# Designing a minibinder for an archaeal Lrp/AsnC regulator

The target is an Lrp/AsnC family transcriptional regulator from Archaea.

Target sequence: MLKALILINTDSGAESEVSEKLLEIPAVKAVHIVYGVYDIIVEMEVEGYEELRSTVSKIRSIPRVRSTTTLIVTR

Starting binder sequence: GKKYKYYQIPVKDKDKDKGDDYYDYIIIVVDEDDEDADEIIEETAAELKELFGADGEYDEEQAKAAVQIAEAILN

Predicted complex (target, then binder):
């Protein structure tokens, strides 16, 4: 099981819409709308690198997502 | 709090209409006190580079900012 944090910037005002779509993704365990350099922080867990790749790709394809940074939290 | 070793993999995103200089970052973080930290980073980076590519440019300030956020969440 791989744990990751994804730091997301969205178009201004899109945070709620993007968060709703993020929560539809099974690997996503928590979504936090935040203030600061990033707009959304996602906590997620995947079983392996193929699921990681497909999940990150899905997140990046959500409309109005401008950037992602994926932090892989190893042991 | 706990401190992390990290390694940044800059991934160029050509599938978004965001321009040629947009990069998605993948950052591996490992507990700096883990005696296997360097080995974990090396092995994980090899797999992630094969899966995502690594044809972007490193941005040390981006990596430091992202890791600081991860440390705040994980501690």
């Amino acid at each position: 099981m791989l744990k990751a944090l994804i730091l997301i910037n969205t178009d201004s005002g899109a945070e709620s819409e993007v968060s709703e779509k993020l929560l539809e993704i099974p690997a996503v365990k928590a979504v936090h709308i935040v203030y600061g350099v990033y707009d959304i922080i996602v906590e997620m867990e995947v079983e392996g690198y193929e699921e990681l790749r497909s999940t990150v790709s899905k997140i990046r394809s959500i409309p109005r997502v401008r950037s992602t940074t994926t932090l892989i939290v190893t042991r | 709090g706990k401190k992390y070793k990290y390694y940044q993999i800059p991934v160029k995103d050509k599938d978004k209409d965001k321009g040629d200089d947009y990069y998605d970052y993948i950052i591996i973080v490992v507990d700096e006190d883990d005696e296997d930290a360097d080995e974990i980073i090396e092995e994980t980076a090899a797999e992630l580079k094969e899966l995502f590519g690594a044809d972007g440019e490193y941005d040390e300030e981006q990596a430091k900012a992202a890791v600081q956020i991860a440390e705040a969440i994980l501690n």

All structures here are computed models, and the binding outcomes are predictions drawn from them, not measurements.

## Trial 1

Would F52Y be a step backward for this binder?

Prediction: No, more like standing still. In the binder's first helix, F52 rests against target L52, R53 and V56. Tyrosine keeps only R53, adding a hydrogen bond to its backbone that may offset the lost packing. The starting design stays.

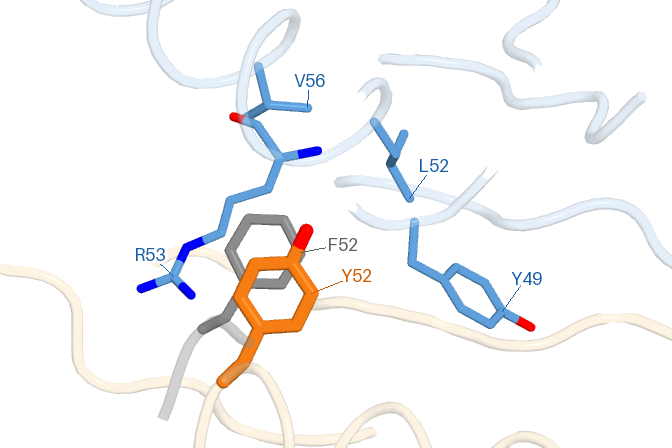
F52Y, with the old side chain gray, the new one orange, and target Y49, L52, R53 and V56 blue. Throughout, dashed lines are the polar contacts of just the one model drawn; a bond that most other predictions lack is treated as absent in the text.

## Trial 2

Does I26T hurt binding?

Prediction: Yes, it hurts. On the binder's second strand, I26 grazes target T70 and I72. Threonine settles against I72, but binder D24 and L51 lose packing with target T68 and R53, respectively, which may outweigh that gain. Isoleucine stays.

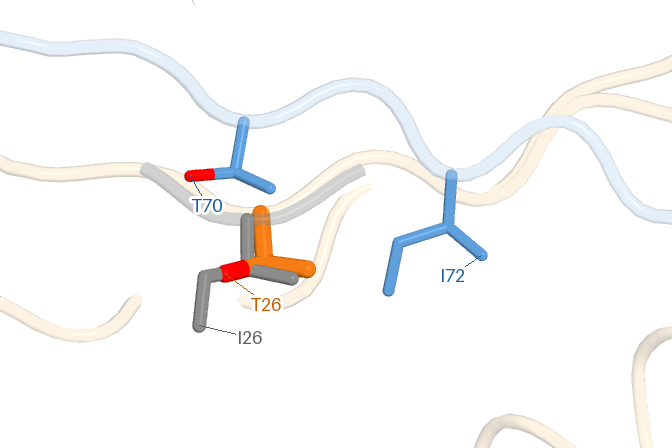
I26T beside target T70 and I72.

## Trial 3

If I27F/L51G were made, would binding suffer?

Prediction: Yes, severely. Phenylalanine preserves the binder strand's packing against target T69 and L71 and its backbone bonds to T70 and I72. Glycine, in the first helix, gives up packing against target Y49 and R53 for a backbone hydrogen bond to R53. Glycine's poor fit for helices and phenylalanine's bulk could both matter. Neither is kept.

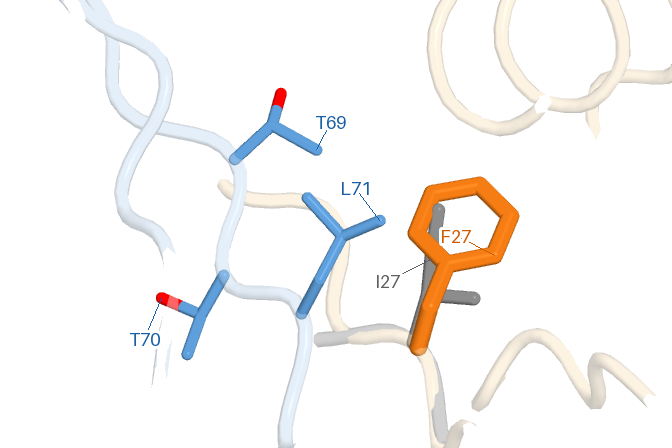
I27F beside target T69, T70 and L71.

## Trial 4

Would V11L/I73Y bind any differently from the best design so far?

Prediction: Yes, more strongly. In the binder's second helix, Y73 retains isoleucine's contacts with target L5 and I41, and adds packing and hydrogen bonds with H32 and E43. On the first strand, L11 just reaches target R60, whereas valine has no lasting contact. Both replacements carry forward, though their contributions cannot be separated.

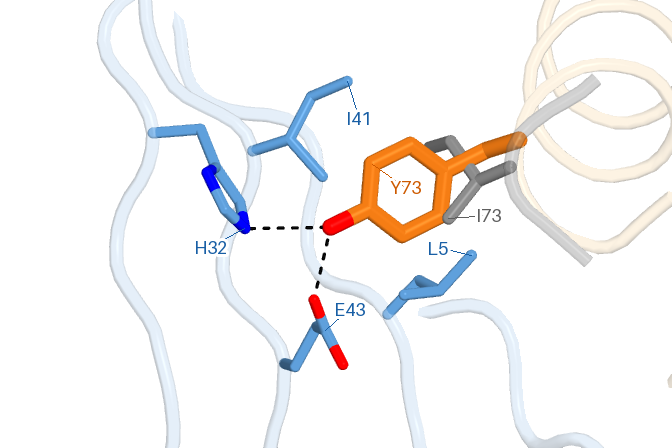
I73Y among target L5, H32, I41 and E43.

## Trial 5

Could you help me understand how K18M affects recognition of the target?

Prediction: Recognition looks essentially the same. Binder loop residue K18 hydrogen-bonds to the backbone of target V65 and lies against R66, which methionine only brushes. New bonds from binder K16 and Y22 to the target's backbone may compensate. Lysine stays.

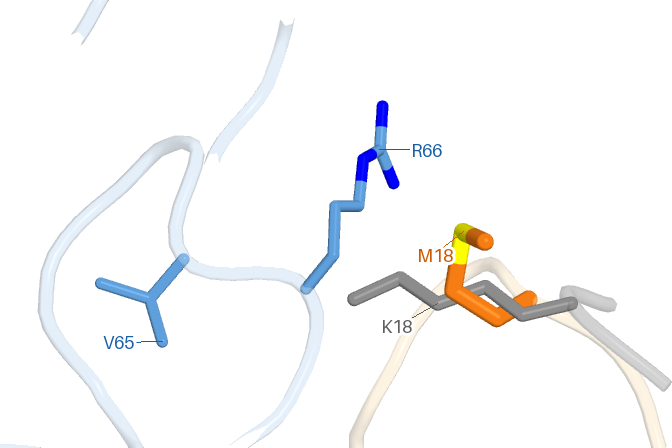
K18M near target V65 and R66.

## Trial 6

Does L51V make this binder stickier to the target?

Prediction: No, about equally sticky. Valine loses a backbone hydrogen bond to target R53 but still packs against Y49 and R53, suggesting that a smaller hydrophobic side chain suffices on this helix. Leucine stays.

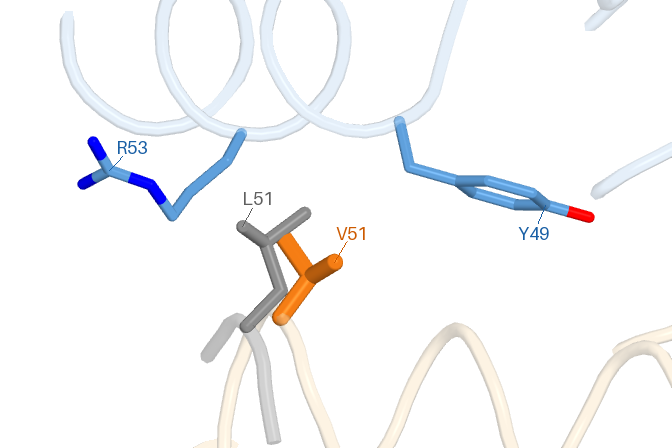
L51V beside target Y49 and R53.

## Trial 7

Would K14E set this binder back?

Prediction: Yes, binding worsens sharply. Binder loop residue K14 only skims target R60, and glutamate makes no lasting contact. Elsewhere, binder V29 shifts from target V73 to L71. These small changes do not explain so large a loss. The replacement is dropped.

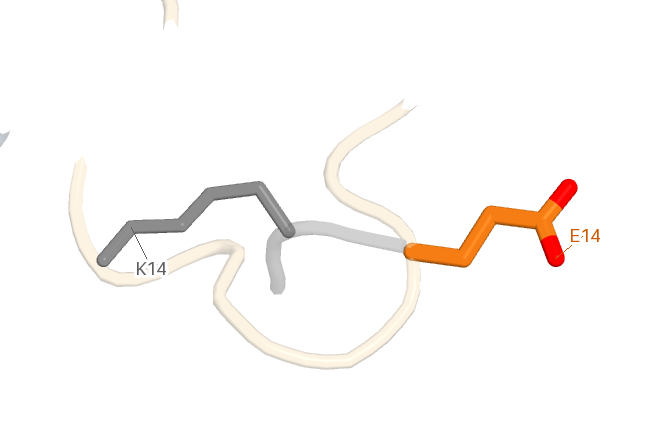
K14E, with the old binder overlaid on the new pose and no target residue close enough to draw.

## Trial 8

Does I27A/I40Q harm binding?

Prediction: Yes, greatly. Alanine keeps the strand's backbone bonds but loses packing against target T69 and L71, probably because it is too short. In the first helix, glutamine swaps packing against target T74 for a hydrogen bond and still touches R75. Binder Y73 also loses target H32. Either replacement could be responsible, and neither is kept.

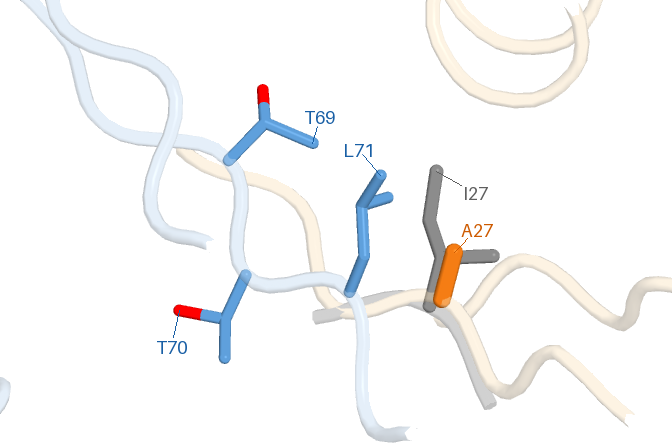
I27A beside target T69, T70 and L71.

## Trial 9

If V29L were made, would binding suffer?

Prediction: No, it would actually improve. On the binder's second strand, leucine keeps valine's backbone bonds to target I72 and T74 and touches L71 as well as V73. The longer aliphatic side chain probably fills this hydrophobic patch better without disturbing the strand pairing. V29L joins the best design so far.

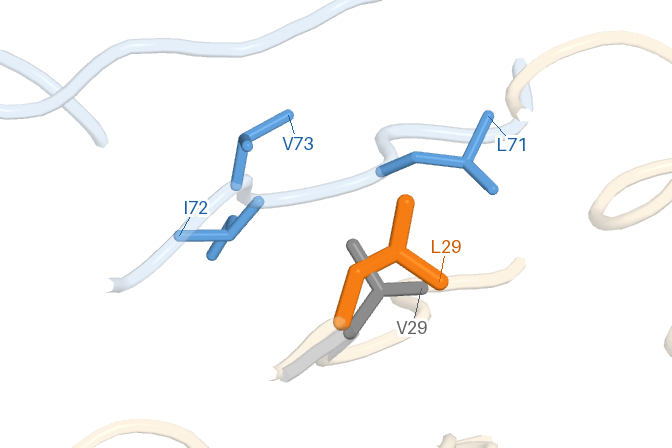
V29L beside target L71, I72 and V73.

## Trial 10

Would L29Y bind any differently from the best design so far?

Prediction: Yes, more weakly. Tyrosine still touches target L71 but loses V73 and the backbone pairing with I72 and T74, although another bond to T74 survives. The ring may be too bulky to let the strands align. Leucine stays.

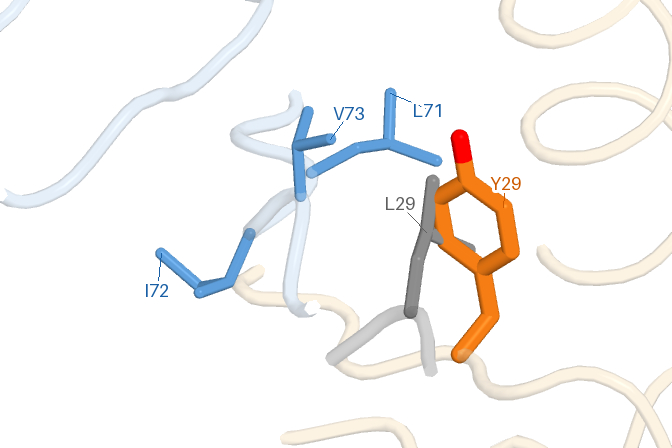
L29Y beside target L71, I72 and V73.

## Trial 11

I wonder, what does D21E/G56I do to recognition of the target?

Prediction: Recognition suffers badly. Neither binder loop position holds a target contact before or after, yet binder D24 loses target S67 and binder F52 loses target V56. An altered loop shape, perhaps from losing the flexible glycine, could be the cause. Both replacements are dropped.

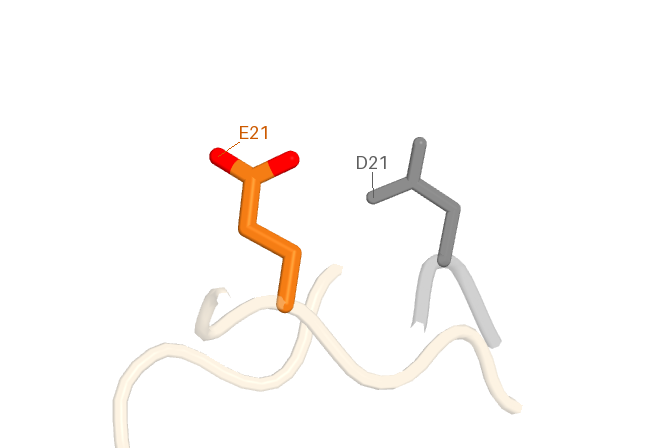
D21E, with the old binder overlaid on the new pose and no target residue near enough to show.

## Trial 12

Does Y22T/L29M make the binder stickier?

Prediction: No, about as sticky as before. In a binder loop, threonine only grazes target R66, where tyrosine packs. Methionine loses target V73 but keeps L71 and the strand pairing, suggesting that a flexible hydrophobic chain is tolerated. Neither carries forward.

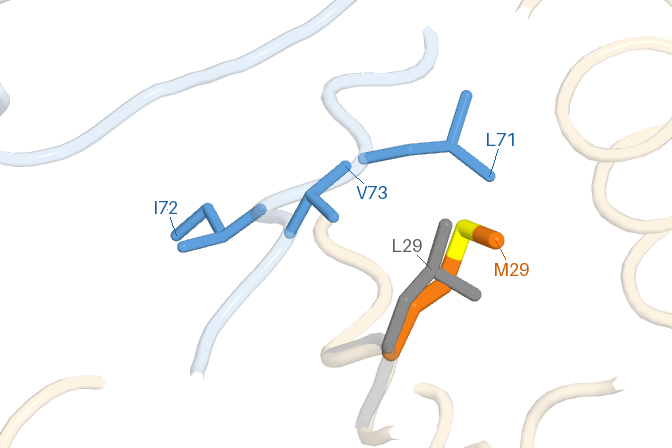
L29M beside target L71, I72 and V73.

## Trial 13

Would Y73E be a step backward?

Prediction: No, binding stays about level. Glutamate gives up tyrosine's packing against target L5, H32 and I41 and its hydrogen bonds to H32 and E43, and puts a like charge near E43. The contacts do not explain this tolerance, which cautions against crediting tyrosine alone in trial 4. Tyrosine stays.

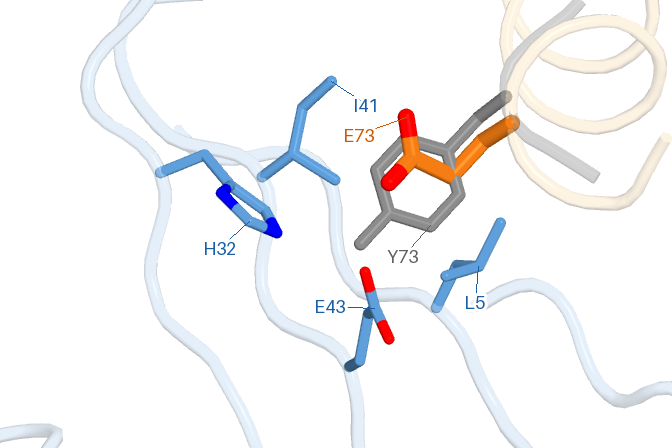
Y73E with target L5, H32, I41 and E43.

## Trial 14

Does Q62I/A70S hurt binding?

Prediction: Yes, severely. Both positions lie in the binder's second helix. Isoleucine's side chain cannot make glutamine's hydrogen bonds to target Y38 and T69 and hardly reaches either, while serine keeps alanine's contact with target L71. The lost polar bonds may matter, but this trial cannot separate the replacements. Both are dropped.

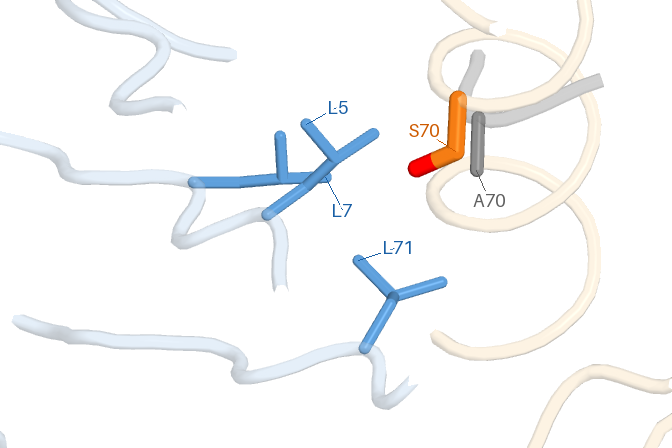
A70S near target L5, L7 and L71.

## Trial 15

If K16P/L29V were made, would binding suffer?

Prediction: Yes, it would suffer greatly. Proline removes a like charge near target R60, but also the binder loop's contact with R66, and may stiffen that loop. Valine keeps the strand pairing and target L71 but loses V73. Trial 9 suggests that returning to valine explains part of the cost. Neither is kept.

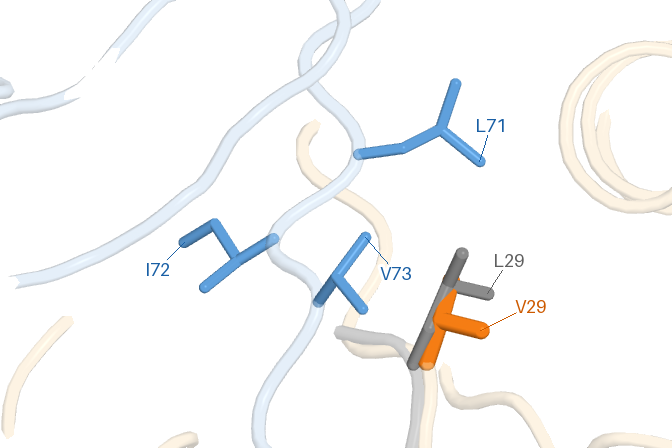
L29V beside target L71, I72 and V73.

## Trial 16

Would K16Q/Y25L bind any differently from the best design so far?

Prediction: Yes, more weakly. In the binder loop, glutamine removes the like charge near target R60 but loses R66. On the second strand, leucine keeps the backbone bond to target T70 but not T68. Shorter strand pairing may contribute to the decline. Both replacements are dropped.

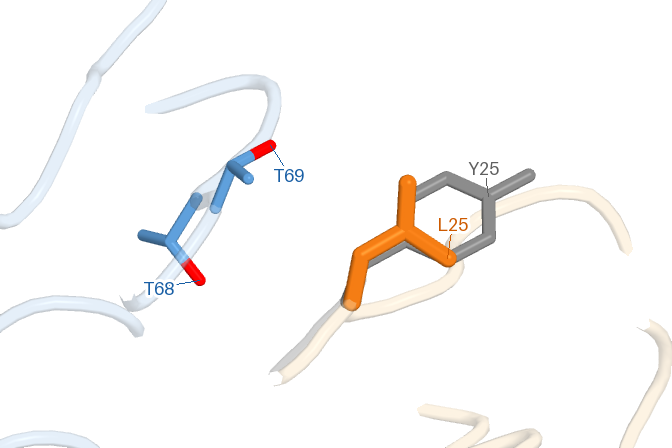
Y25L beside target T68 and T69.

## Trial 17

Could you explain how D34E affects recognition?

Prediction: It looks essentially unchanged. Binder loop residue D34 forms a salt bridge with target R75, whereas the longer glutamate makes only glancing contact. The bridge therefore seems dispensable. Aspartate stays.

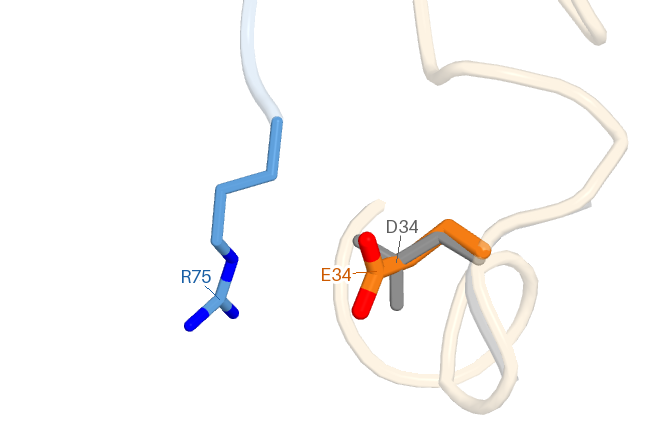
D34E near target R75.

## Trial 18

Does A70S alone make the binder stickier?

Prediction: No, about equally sticky. Serine, nearly as small as alanine, still fits against target L71 from the second helix. This points to Q62I, alone or in combination, as the likely source of the loss in trial 14. Alanine stays.

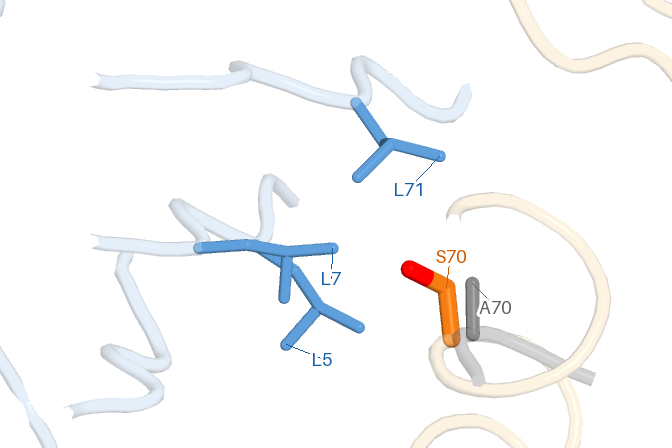
A70S near target L5, L7 and L71.

## Trial 19

Would L29P/F52H be a step backward?

Prediction: Yes, a large one. Proline, which lacks a backbone amide hydrogen, loses the strand pairing with target I72 and T74 and the packing against L71 and V73, keeping only a separate bond to T74. Histidine loses phenylalanine's contacts with target L52, R53 and V56. Either loss could matter, and neither replacement is kept.

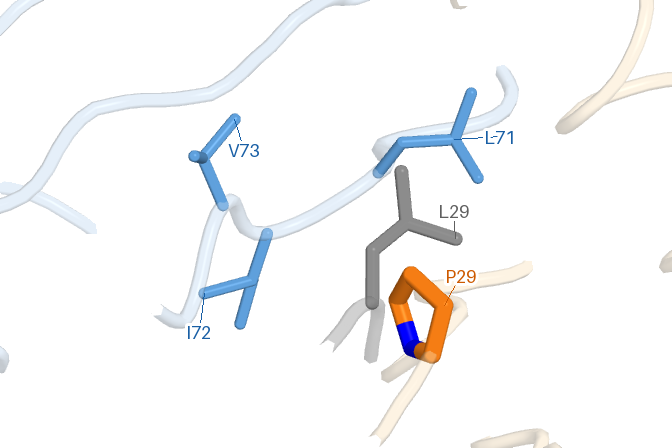
L29P beside target L71, I72 and V73.

## What does this target want from a binder?

The best design overall carries V11L/V29L/I73Y. It is predicted to bind far better than the start, with a confidently modelled interface.

Final sequence: GKKYKYYQIPLKDKDKDKGDDYYDYIIILVDEDDEDADEIIEETAAELKELFGADGEYDEEQAKAAVQIAEAYLN

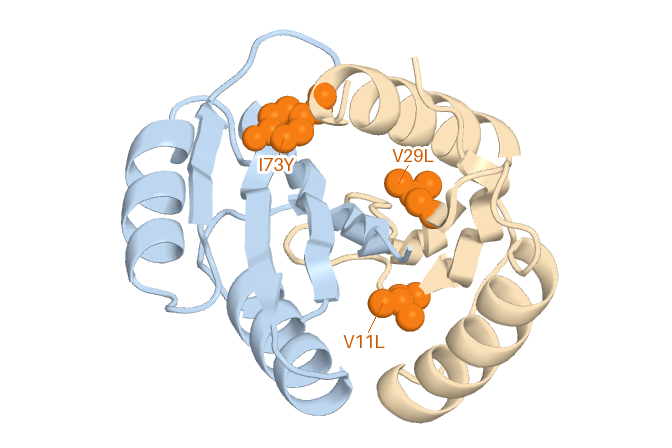
The final complex, with the target pale blue, the binder pale orange, and side chains that differ from the start as orange spheres.

The predictions favor a binder strand whose backbone, at positions 25, 27 and 29, pairs with the target from T68 to T74. Isoleucine suits binder positions 26 and 27. The clearest single gain comes from leucine at 29, against target L71 and V73, and methionine appears tolerated there.

On the binder's helices, they favor leucine or valine at 51, against target Y49 and R53, and phenylalanine or tyrosine at 52. Position 62 probably needs a hydrogen-bonding side chain such as glutamine for target Y38 and T69, and a small residue suits 70. Tyrosine at 73 helps together with leucine at 11, though glutamate at 73 does about as well.

The predictions argue against threonine at binder position 26, tyrosine at 29 and glutamate at 14. With less certainty, because they come from paired replacements, they also disfavor proline at 16 or 29, alanine at 27, glycine at 51 and histidine at 52. Loops deserve care too, since changing them can lower predicted binding even where they scarcely meet the target.